# Design review: a nanobody against a YhcH/YjgK/YiaL family protein

The target is a YhcH/YjgK/YiaL family protein from Bacilli, and the binder is a single-domain nanobody. Every structure and every outcome here is a model prediction, not a measurement, so real experiments might rank these binders differently.

Target sequence: MIIDAIANLSHYTKLFPTIPEALETMNSIEHQELGKKYFFKGGYFFFQEGATKPIEEAQFEAHRKYADLQIVLKGEEYIAWNKLTDLTEVLPYDSEKDVQKFVGQNTHKMKISEGMAYICFPWDGHQAVFHVDQPLHFMKAVIKLELNTK

Starting binder: QVQLVETGGGLVQAGGSLRLSCVASGGTSGIFQMGWFRQAPGKERDFVAGILVFASTTYYQDSVKGRFTISRDNAKNTVYLQMNSLKPEDTAVYYCKANAATSGGGIIVYGVWGRGTLVTVSS

Backbone model:
């Protein structure tokens, strides 16, 4: 899992060469609807907005088809990471939604604020959109980067 | 109400340089992304270069990489396009674009265009 300032995204373009295409496509959109998917060569993105949930209501998840690049545009959220093999599956992998859900320990958590990004690989169990003390508000871009099939 | 004004266009010989400026005014606090687009006569508007405003992350169309540089002046709500090694194929009207979001429930992301500035590169 990568957690960094958005300013450092250019350091990851060798790992994810389609990041510039995603940002270019995002730049060209006239109007953006919440939750609508916008396709580019190499994946898709959508925007999310809302209030965080209590940590006990958030589940861990992982993806297999896409790496998950998230950019916090406004506000903040908490995320947690765990090694996928240390989590207990609660919903099997759904190939249509590209998601598998888990429960487990959330010992490794961090607040992600405006100007930060994170990247989840398929082996990253991640729990997001939660708060520790009181509800937080966020707006983020969720960019699904198609993984090479090899 | 974000408003964008481009300046710095003009006539230049091939191999020359120009610097475009885009000044944002009005409700600029929601701007998270800015970019330059260009439209040659009889063609569609094409992406040139972009920047994530608060992070200074830049990205470019392949045809301009190494020749063009987008940058931002954090203090002045101004984005620049430094264009070097200009070619006749770079002749176009150059438009600035900003993407902005509002805070709170029902966040809306919207784009705003400038009026454009003409760049002519002679052989």
């Amino acid at each position: 899992m990568i957690i960094d300032a958005i300013a450092n995204l250019s350091h990851y373009t060798k790992l994810f060469p389609t990041i510039p295409e995603a940002l270019e496509t995002m730049n060209s959109i006239e109007h953006q609807e919440l939750g609508k998917k916008y396709f580019f060569k190499g994946g898709y993105f959508f925007f999310q907005e809302g209030a965080t949930k209590p940590i006990e209501e958030a589940q861990f998840e992982a993806h297999r088809k896409y790496a998950d690049l998230q950019i916090v545009l406004k506000g903040e959220e908490y995320i947690a990471w765990n090694k996928l093999t240390d989590l207990t599956e609660v919903l099997p992998y759904d190939s249509e939604k590209d998601v598998q859900k888990f429960v487990g320990q959330n010992t490794h958590k961090m607040k992600i604020s405006e100007g930060m990004a994170y990247i989840c690989f398929p082996w990253d169990g991640h729990q997001a959109v939660f708060h520790v003390d009181q509800p937080l508000h966020f707006m983020k871009a969720v960019i699904k980067l198609e993984l090479n099939t090899k | 109400q974000v408003q964008l004004v481009e300046t710095g266009g003009g006539l230049v010989q091939a191999g020359g340089s120009l610097r475009l400026s885009c000044v944002a005014s009005g409700g600029t606090s929601g701007i998270f992304q800015m970019g330059w687009f260009r439209q040659a006569p009889g063609k569609e508007r094409d992406f040139v270069a972009g920047i994530l405003v608060f992070a200074s992350t830049t990205y470019y169309q392949d045809s301009v990489k190494g020749r063009f540089t987008i940058s931002r002046d954090n203090a002045k709500n101004t984005v620049y396009l430094q264009m070097n090694s200009l070619k006749p194929e770079d002749t176009a009207v150059y438009y600035c674009k900003a993407n902005a979001a509002t805070s709170g429930g029902g966040i809306i992301v919207y784009g705003v265009w400038g009026r454009g500035t003409l760049v002519t590169v002679s052989s």

Residues are numbered sequentially along each chain, not by an antibody scheme.

The starting design sits over a mixed surface of the target: helix residues around Ile6 and from Pro20 to Ser28, a loop at Ile29 and Glu30, and strand residues such as Gln32, Phe47, Leu73 and Met139. In CDR1, binder Phe32 rests against target Phe47 and Leu73. In CDR2, Leu52, Phe54 and Ala55 cover Ile6, while Tyr59 touches the second helix and hydrogen-bonds to Asn27. In CDR3, Val109 pairs backbone to backbone with Gln32. This design is the first baseline, and each mutant is compared with the best design so far.

## 1. Glycine 50 to asparagine, asparagine 99 to threonine, glycine 105 to aspartate

Three mutations arrive together. Gly50 in CDR2 has a marginal contact with target Asn27. Asn99 in CDR3 uses its side chain to hydrogen-bond to the backbone of Met26. Gly105, also in CDR3, lies near Glu49.

Together, these mutations seem to diminish predicted affinity by a large margin, and the baseline stays. The model settles on no reliable placement, so there are no new contacts to read. Aspartate near Glu49 would set like charges close together, which may contribute, but the trio cannot be separated.

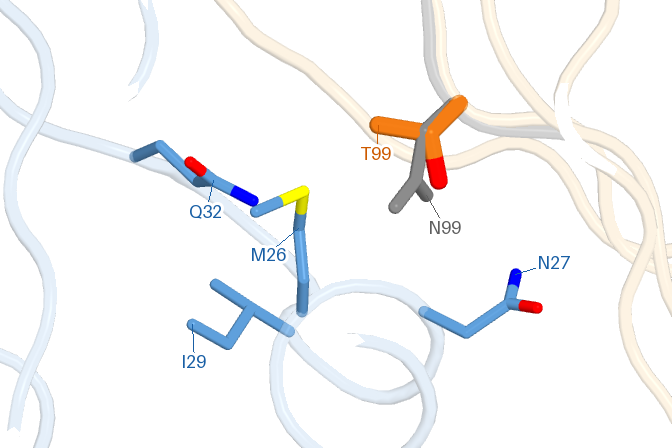
Asparagine 99 to threonine, modelled onto the earlier design's pose, with the old side chain in gray, the new one in orange and target residues Met26, Asn27, Ile29 and Gln32 in blue. Each close-up shows one of several predicted models, with close polar atoms joined by dashes; the text goes by what most predictions agree on, which may be fewer bonds.

## 2. Glycine 35 to asparagine

Gly35 closes CDR1 and lies at the edge of contact with target Asn27. The mutation gives a position with no side chain a polar one.

Following glycine 35 to asparagine, this binder is predicted to bind the target far more weakly, and the baseline is unchanged. Again the model finds no dependable pose. A plausible reason is size: the added side chain may need room that this spot lacks.

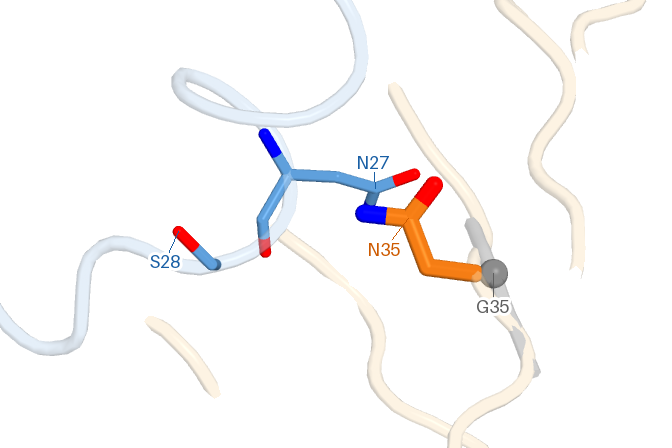
Glycine 35 to asparagine, modelled onto the earlier design's pose, near target Asn27 and Ser28.

## 3. Valine 109 to leucine

Val109 sits in CDR3, where its side chain lies on target Gln32 and its backbone pairs with the same residue. The mutation keeps the side chain hydrophobic and makes it larger.

Computationally, the binder carrying valine 109 to leucine binds favorably compared with the running best, and it becomes the new baseline. Leu109 now reaches Gln32, Leu34, Phe47 and Met139, and Phe32 gains Met139. The backbone pairings of residue 109 with Gln32 and of Gly111 with Glu30 disappear. The larger greasy surface probably outweighs those losses.

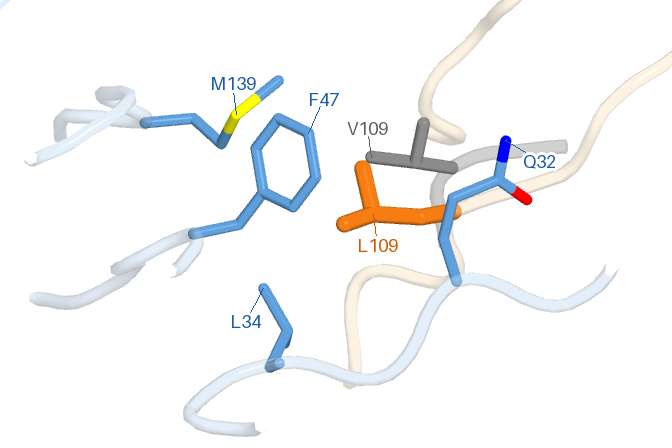
Valine 109 to leucine, with target Gln32, Leu34, Phe47 and Met139.

## 4. Phenylalanine 32 to tyrosine, leucine 109 to isoleucine, tyrosine 110 to asparagine

Phe32 covers target Phe47, Leu73 and Met139. Leu109 lies on Gln32, Leu34, Phe47 and Met139, and Tyr110 only grazes Gln32. The mutant adds a hydroxyl at 32, reshapes the side chain at 109 and replaces an aromatic ring with a small polar group at 110.

Versus the running best, this triple mutant is probably the weaker binder, by a wide margin in the predictions, so the baseline holds. No trustworthy pose emerges. The tyrosine hydroxyl may sit poorly among hydrophobic neighbors, but nothing here isolates it.

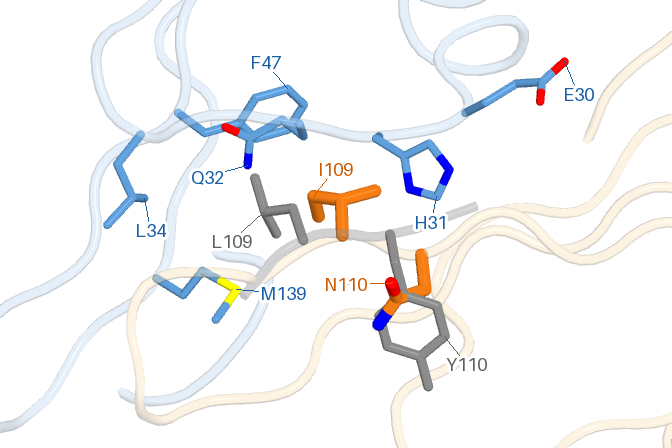
Leucine 109 to isoleucine and tyrosine 110 to asparagine, with target Glu30, His31, Gln32, Leu34, Phe47 and Met139.

## 5. Phenylalanine 32 to leucine, glycine 50 to asparagine, alanine 55 to leucine

Phe32 still covers Phe47, Leu73 and Met139 on the target. Gly50 lies beside Asn27, and Ala55 in CDR2 touches Ile6 and Ala7. The mutant removes an aromatic ring at 32 and enlarges the side chains at 50 and 55.

The three mutations seem to diminish predicted affinity sharply, and the baseline is kept. The model offers no firm pose. Crowding at 50 or 55, or the lost ring at 32, could each be involved, and the result does not say which.

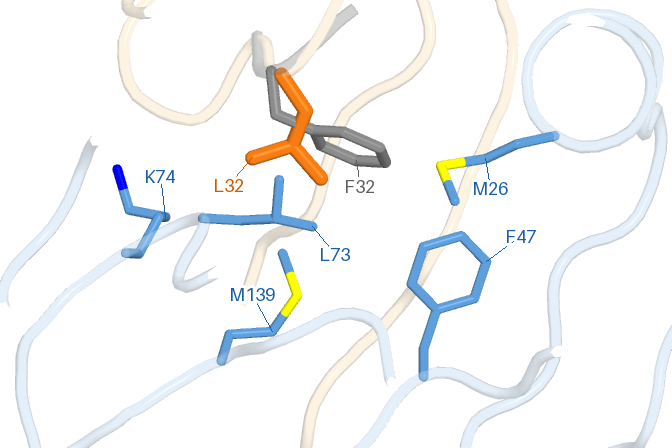
Phenylalanine 32 to leucine, modelled onto the earlier design's pose, with target Met26, Phe47, Leu73, Lys74 and Met139.

## 6. Phenylalanine 54 to methionine

In the current baseline, Phe54 of CDR2 makes only slight contact with target Leu73 and Glu114. Methionine is also hydrophobic, but flexible and without a ring.

Following phenylalanine 54 to methionine, this binder is predicted to bind the target more strongly, and it is carried forward. Met54 now lies against Ile6 and Leu73. Its flexibility may let it fit these hydrophobic neighbors better than the rigid ring does.

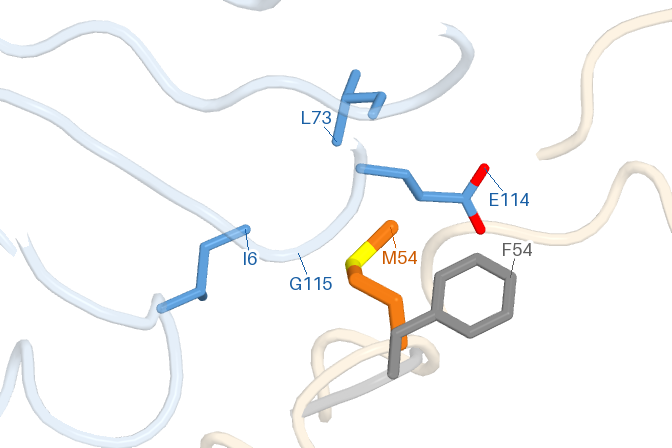
Phenylalanine 54 to methionine, with target Ile6, Leu73, Glu114 and Gly115.

## 7. Serine 29 to alanine

Ser29 in CDR1 hydrogen-bonds to target Lys74 through its backbone, not its side chain. The mutation removes the side-chain hydroxyl.

Computationally, the binder carrying serine 29 to alanine binds comparably to the running best, and the baseline stays. Ala29 keeps the same backbone bond to Lys74, which likely explains why losing the hydroxyl matters so little.

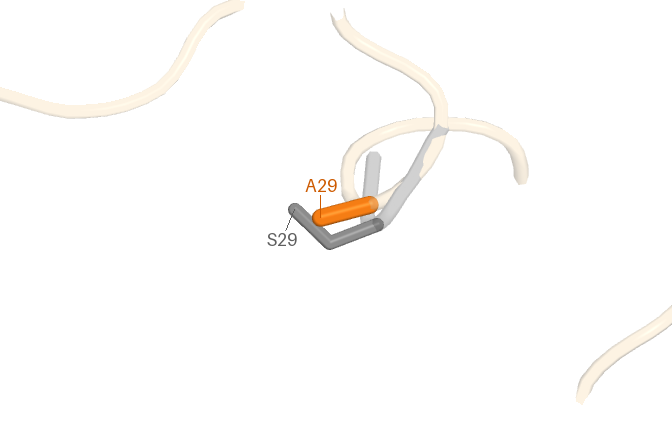
Serine 29 to alanine, where no target residue is close enough to be drawn.

## 8. Tyrosine 110 to glutamine

Tyr110, near the end of CDR3, has only a light contact with target Gln32. The mutation swaps its ring for a polar amide.

Versus the running best, the tyrosine 110 to glutamine variant is probably the weaker binder, and the baseline is retained. Gln110 lightly touches Glu30 and His31. Elsewhere, Phe32 loses Phe47 and Met139, and Met54 trades Ile6 for Glu114. Those lost hydrophobic contacts may cost more than the new backbone pairing of Ile108 with Gln32 returns.

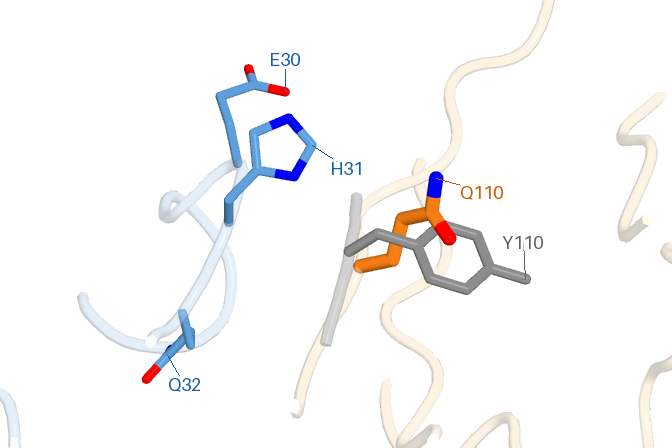
Tyrosine 110 to glutamine, with target Glu30, His31 and Gln32.

## 9. Tyrosine 59 to phenylalanine

Tyr59 in CDR2 lies on target Leu23, Glu24 and Asn27, and hydrogen-bonds to Asn27. The mutation keeps the ring and deletes only the hydroxyl.

Tyrosine 59 to phenylalanine seems to diminish predicted affinity greatly, so the baseline stands. Phe59 still touches all three residues, but the hydrogen bond to Asn27 is gone. That loss is the likeliest reason, though small shifts at Phe47, Met54 and Ala101 accompany it.

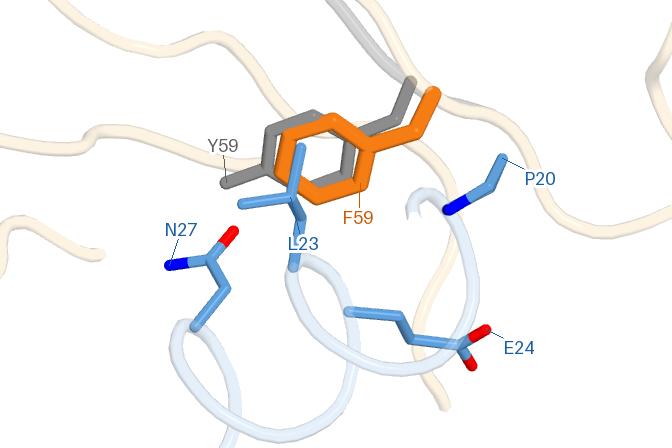
Tyrosine 59 to phenylalanine, with target Pro20, Leu23, Glu24 and Asn27.

## 10. Glycine 50 to histidine

Gly50 borders target Asn27. This time it is changed alone, to a bulky, polar, aromatic side chain.

Following glycine 50 to histidine, this binder is predicted to bind the target far more weakly, and the baseline is unchanged. The model again has no reliable pose. As at Gly35, a shortage of room is a reasonable inference.

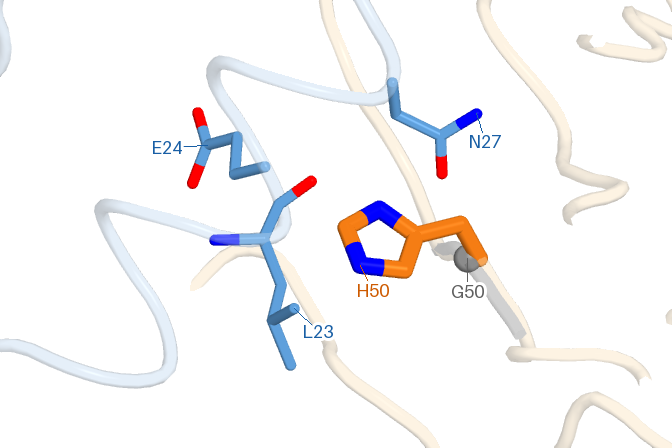
Glycine 50 to histidine, modelled onto the earlier design's pose, with target Leu23, Glu24 and Asn27.

## 11. Threonine 57 to leucine

Thr57 in CDR2 uses its side chain to hydrogen-bond to the backbone of target Ile6. Leucine cannot make that bond, but it offers more hydrophobic surface.

Computationally, the binder carrying threonine 57 to leucine binds favorably compared with the running best, and it becomes the baseline. Leu57 lies on Ile6 and Leu9. Greasy contact with this helix appears to be worth more than the single hydrogen bond.

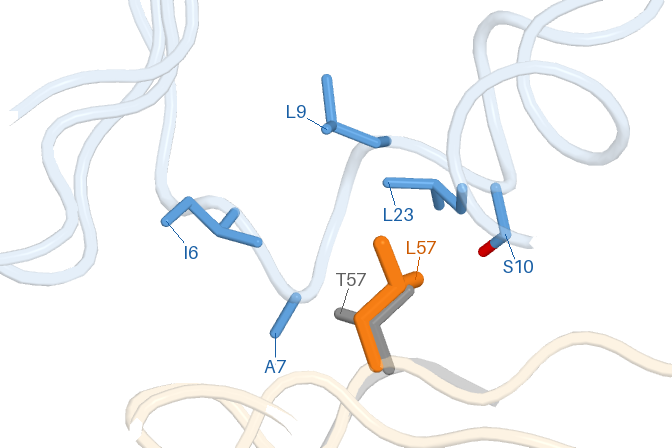
Threonine 57 to leucine, with target Ile6, Ala7, Leu9, Ser10 and Leu23.

## 12. Tyrosine 59 to serine, alanine 101 to valine, isoleucine 107 to valine

Tyr59 holds Leu23, Glu24 and Asn27 on the target, including its hydrogen bond to Asn27. In CDR3, Ala101 touches Met139 and Ile107 touches Glu49. The mutant shrinks 59 and 107 and enlarges 101.

Versus the running best, this triple mutant is probably the weaker binder, and the baseline remains. Ser59 keeps only Pro20, and Val107 has no steady contact, while Val101 reaches Leu73, Lys74 and Met139. Losing the tyrosine's ring and hydrogen bond is a likely part of the cost, but the mutations are not separated.

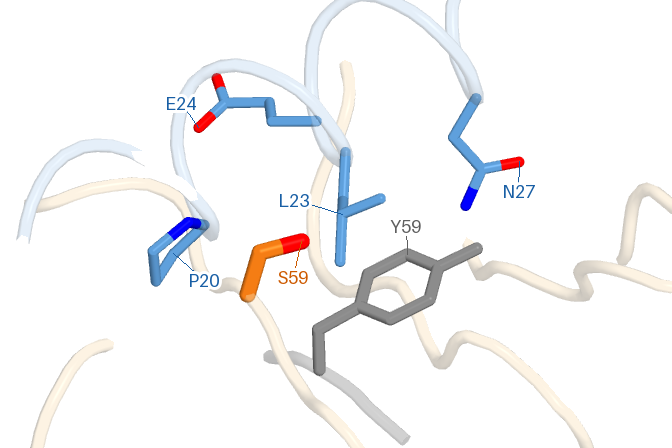
Tyrosine 59 to serine, with target Pro20, Leu23, Glu24 and Asn27.

## 13. Leucine 109 to isoleucine

Leu109 lies on target Gln32, Leu34, Phe47 and Met139. Isoleucine is equally greasy but branches differently.

Leucine 109 to isoleucine seems to leave predicted affinity about intact, and the baseline is kept. Ile109 holds Gln32, Phe47 and Met139 and gives up Leu34. Similar size and hydrophobicity probably account for the small effect.

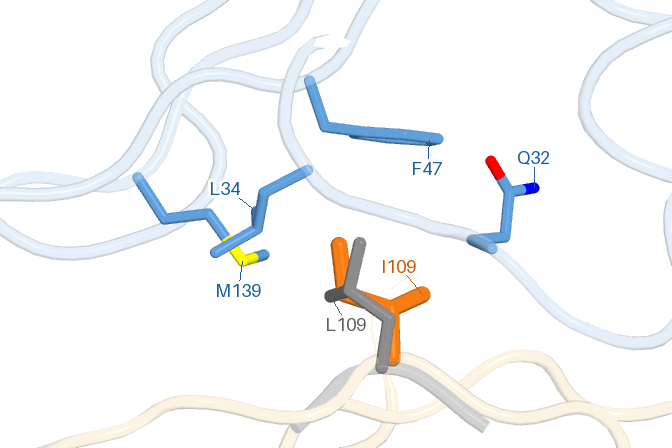
Leucine 109 to isoleucine, with target Gln32, Leu34, Phe47 and Met139.

## 14. Glutamine 33 to leucine, alanine 55 to serine, tyrosine 110 to glutamine

Gln33 in CDR1 touches target Met26 and Asn27, and hydrogen-bonds to Asn27 and to the backbone of Leu23. Ala55 rests on Ile6 and Ala7, and Tyr110 grazes Gln32.

Following these three mutations, this binder is predicted to bind the target more strongly, and it becomes the baseline. Leu33 keeps Met26 and Asn27 without the hydrogen bonds. Ser55 adds a side-chain bond to the backbone of Ile6, a plausible contributor, and Gln110 lightly touches Glu30 and His31. The gain belongs to the set, not to any one member.

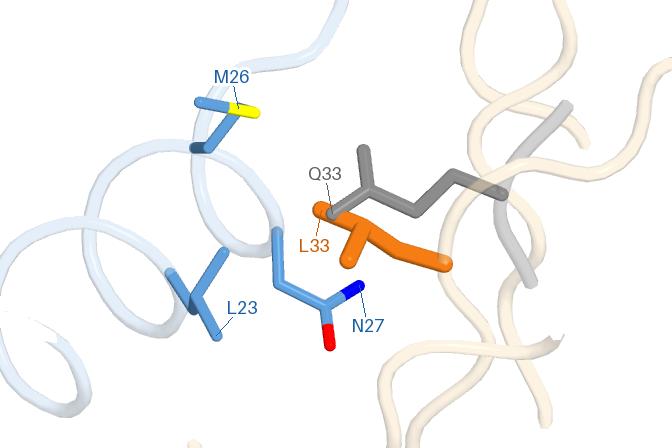
Glutamine 33 to leucine, with target Leu23, Met26 and Asn27.

## 15. Threonine 102 to isoleucine

Thr102 in CDR3 has a faint contact with target Met139. The mutation replaces a polar side chain with a larger hydrophobic one.

Computationally, the binder carrying threonine 102 to isoleucine binds comparably to the running best, which stays in place. Ile102 has the same faint contact with Met139, so the added surface seems to find little to cover.

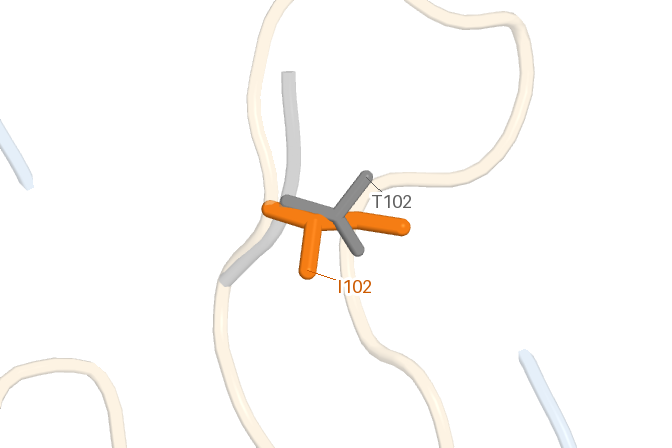
Threonine 102 to isoleucine, where no target residue is close enough to be drawn.

## 16. Phenylalanine 32 to glycine, glycine 35 to serine, glycine 111 to glutamate

Phe32 now covers target Met26, Ile71 and Leu73. Gly35 borders Asn27, and Gly111 pairs backbone to backbone with Glu30. The mutant strips the side chain from 32 and adds one at both 35 and 111.

Versus the running best, this triple mutant is probably a much weaker binder, and the baseline holds. No dependable pose appears. Losing the ring at 32 and placing a negative charge near Glu30 are both plausible faults, but neither is isolated.

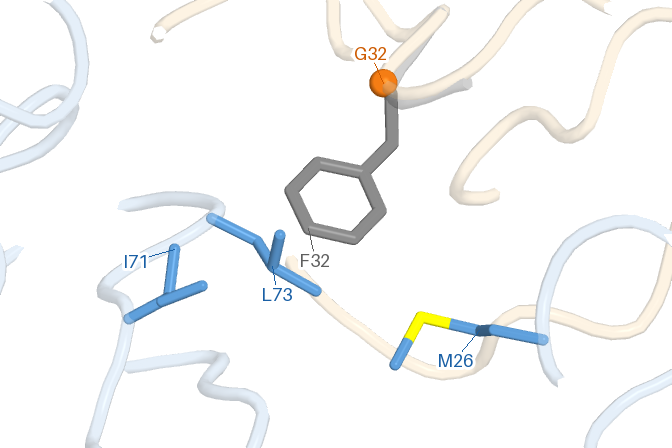
Phenylalanine 32 to glycine, modelled onto the earlier design's pose, with target Met26, Ile71 and Leu73.

## 17. Leucine 109 to valine

In this baseline, Leu109 touches target Met26, Gln32 and Phe47, and its backbone pairs with Gln32. The mutation restores the starting design's residue in a changed setting.

Leucine 109 to valine seems to leave predicted affinity about intact, and the baseline stays. Val109 keeps the backbone pairing, Gln32 and Phe47, but loses Met26. The retained contacts may be enough, so leucine's earlier advantage appears to depend on its surroundings.

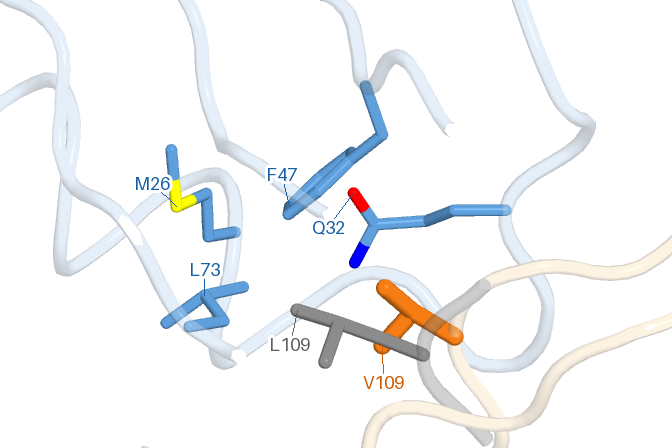
Leucine 109 to valine, with target Met26, Gln32, Phe47 and Leu73.

## 18. Isoleucine 107 to tyrosine

Ile107 in CDR3 lies on target His31 and Glu33. Tyrosine brings a larger aromatic side chain with a hydroxyl.

Following isoleucine 107 to tyrosine, this binder is predicted to bind the target about as strongly as before, so the baseline remains. Tyr107 moves to Glu49, Lys74, Gly75, His137, Phe138 and Met139, with a backbone hydrogen bond to Glu49. The backbone pairing of Gly106 with Leu34 is lost, which may offset the wider contact.

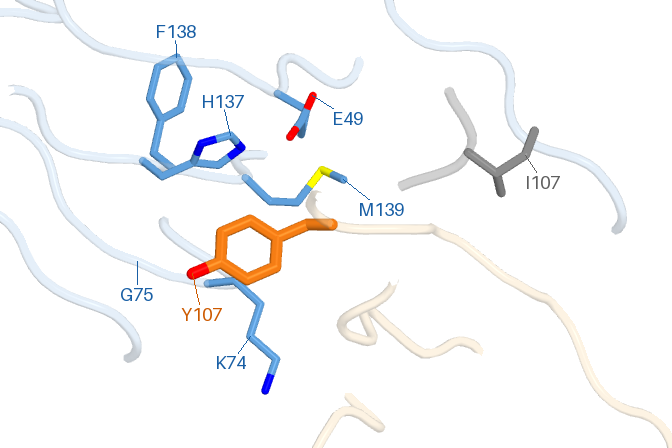
Isoleucine 107 to tyrosine, with the old binder laid onto the new pose and target Glu49, Lys74, Gly75, His137, Phe138 and Met139.

## The best design and what this target wants

The best design is the mutant from section 14. It carries leucine 33, methionine 54, serine 55, leucine 57, leucine 109 and glutamine 110, and it is predicted to bind far better than the starting design.

Final binder: QVQLVETGGGLVQAGGSLRLSCVASGGTSGIFLMGWFRQAPGKERDFVAGILVMSSLTYYQDSVKGRFTISRDNAKNTVYLQMNSLKPEDTAVYYCKANAATSGGGIILQGVWGRGTLVTVSS

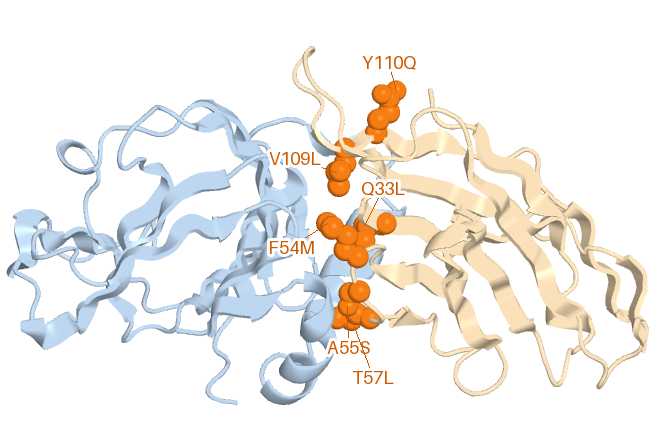
The whole final complex, with the target in pale blue, the binder in pale orange and the side chains that differ from the start as orange spheres.

The predictions favor a hydrophobic CDR2 over the first helix. Methionine at 54 and leucine at 57 each help when changed alone, and they lie near Ile6 and Leu9 or their neighbors. Serine at 55 suits the same region within a winning set, while leucine there appears only in a failed one.

Tyr59 is best kept. Removing its hydroxyl alone is costly, which points to the hydrogen bond with target Asn27. Position 109 wants a hydrophobic side chain, but leucine, isoleucine and valine come out nearly level in later baselines. Phe32 also looks worth keeping, though every replacement was tried alongside other mutations.

Gly35 and Gly50 are best left bare: asparagine at 35 and histidine at 50 each fail alone. Extra negative charge near target Glu30 or Glu49 is a sensible thing to avoid, although it was tested only in combinations. Position 110 depends on context, since glutamine hurts alone in an earlier baseline yet belongs to the best design. Positions 29, 102 and 107 tolerate the single changes tried, so they offer room for other needs.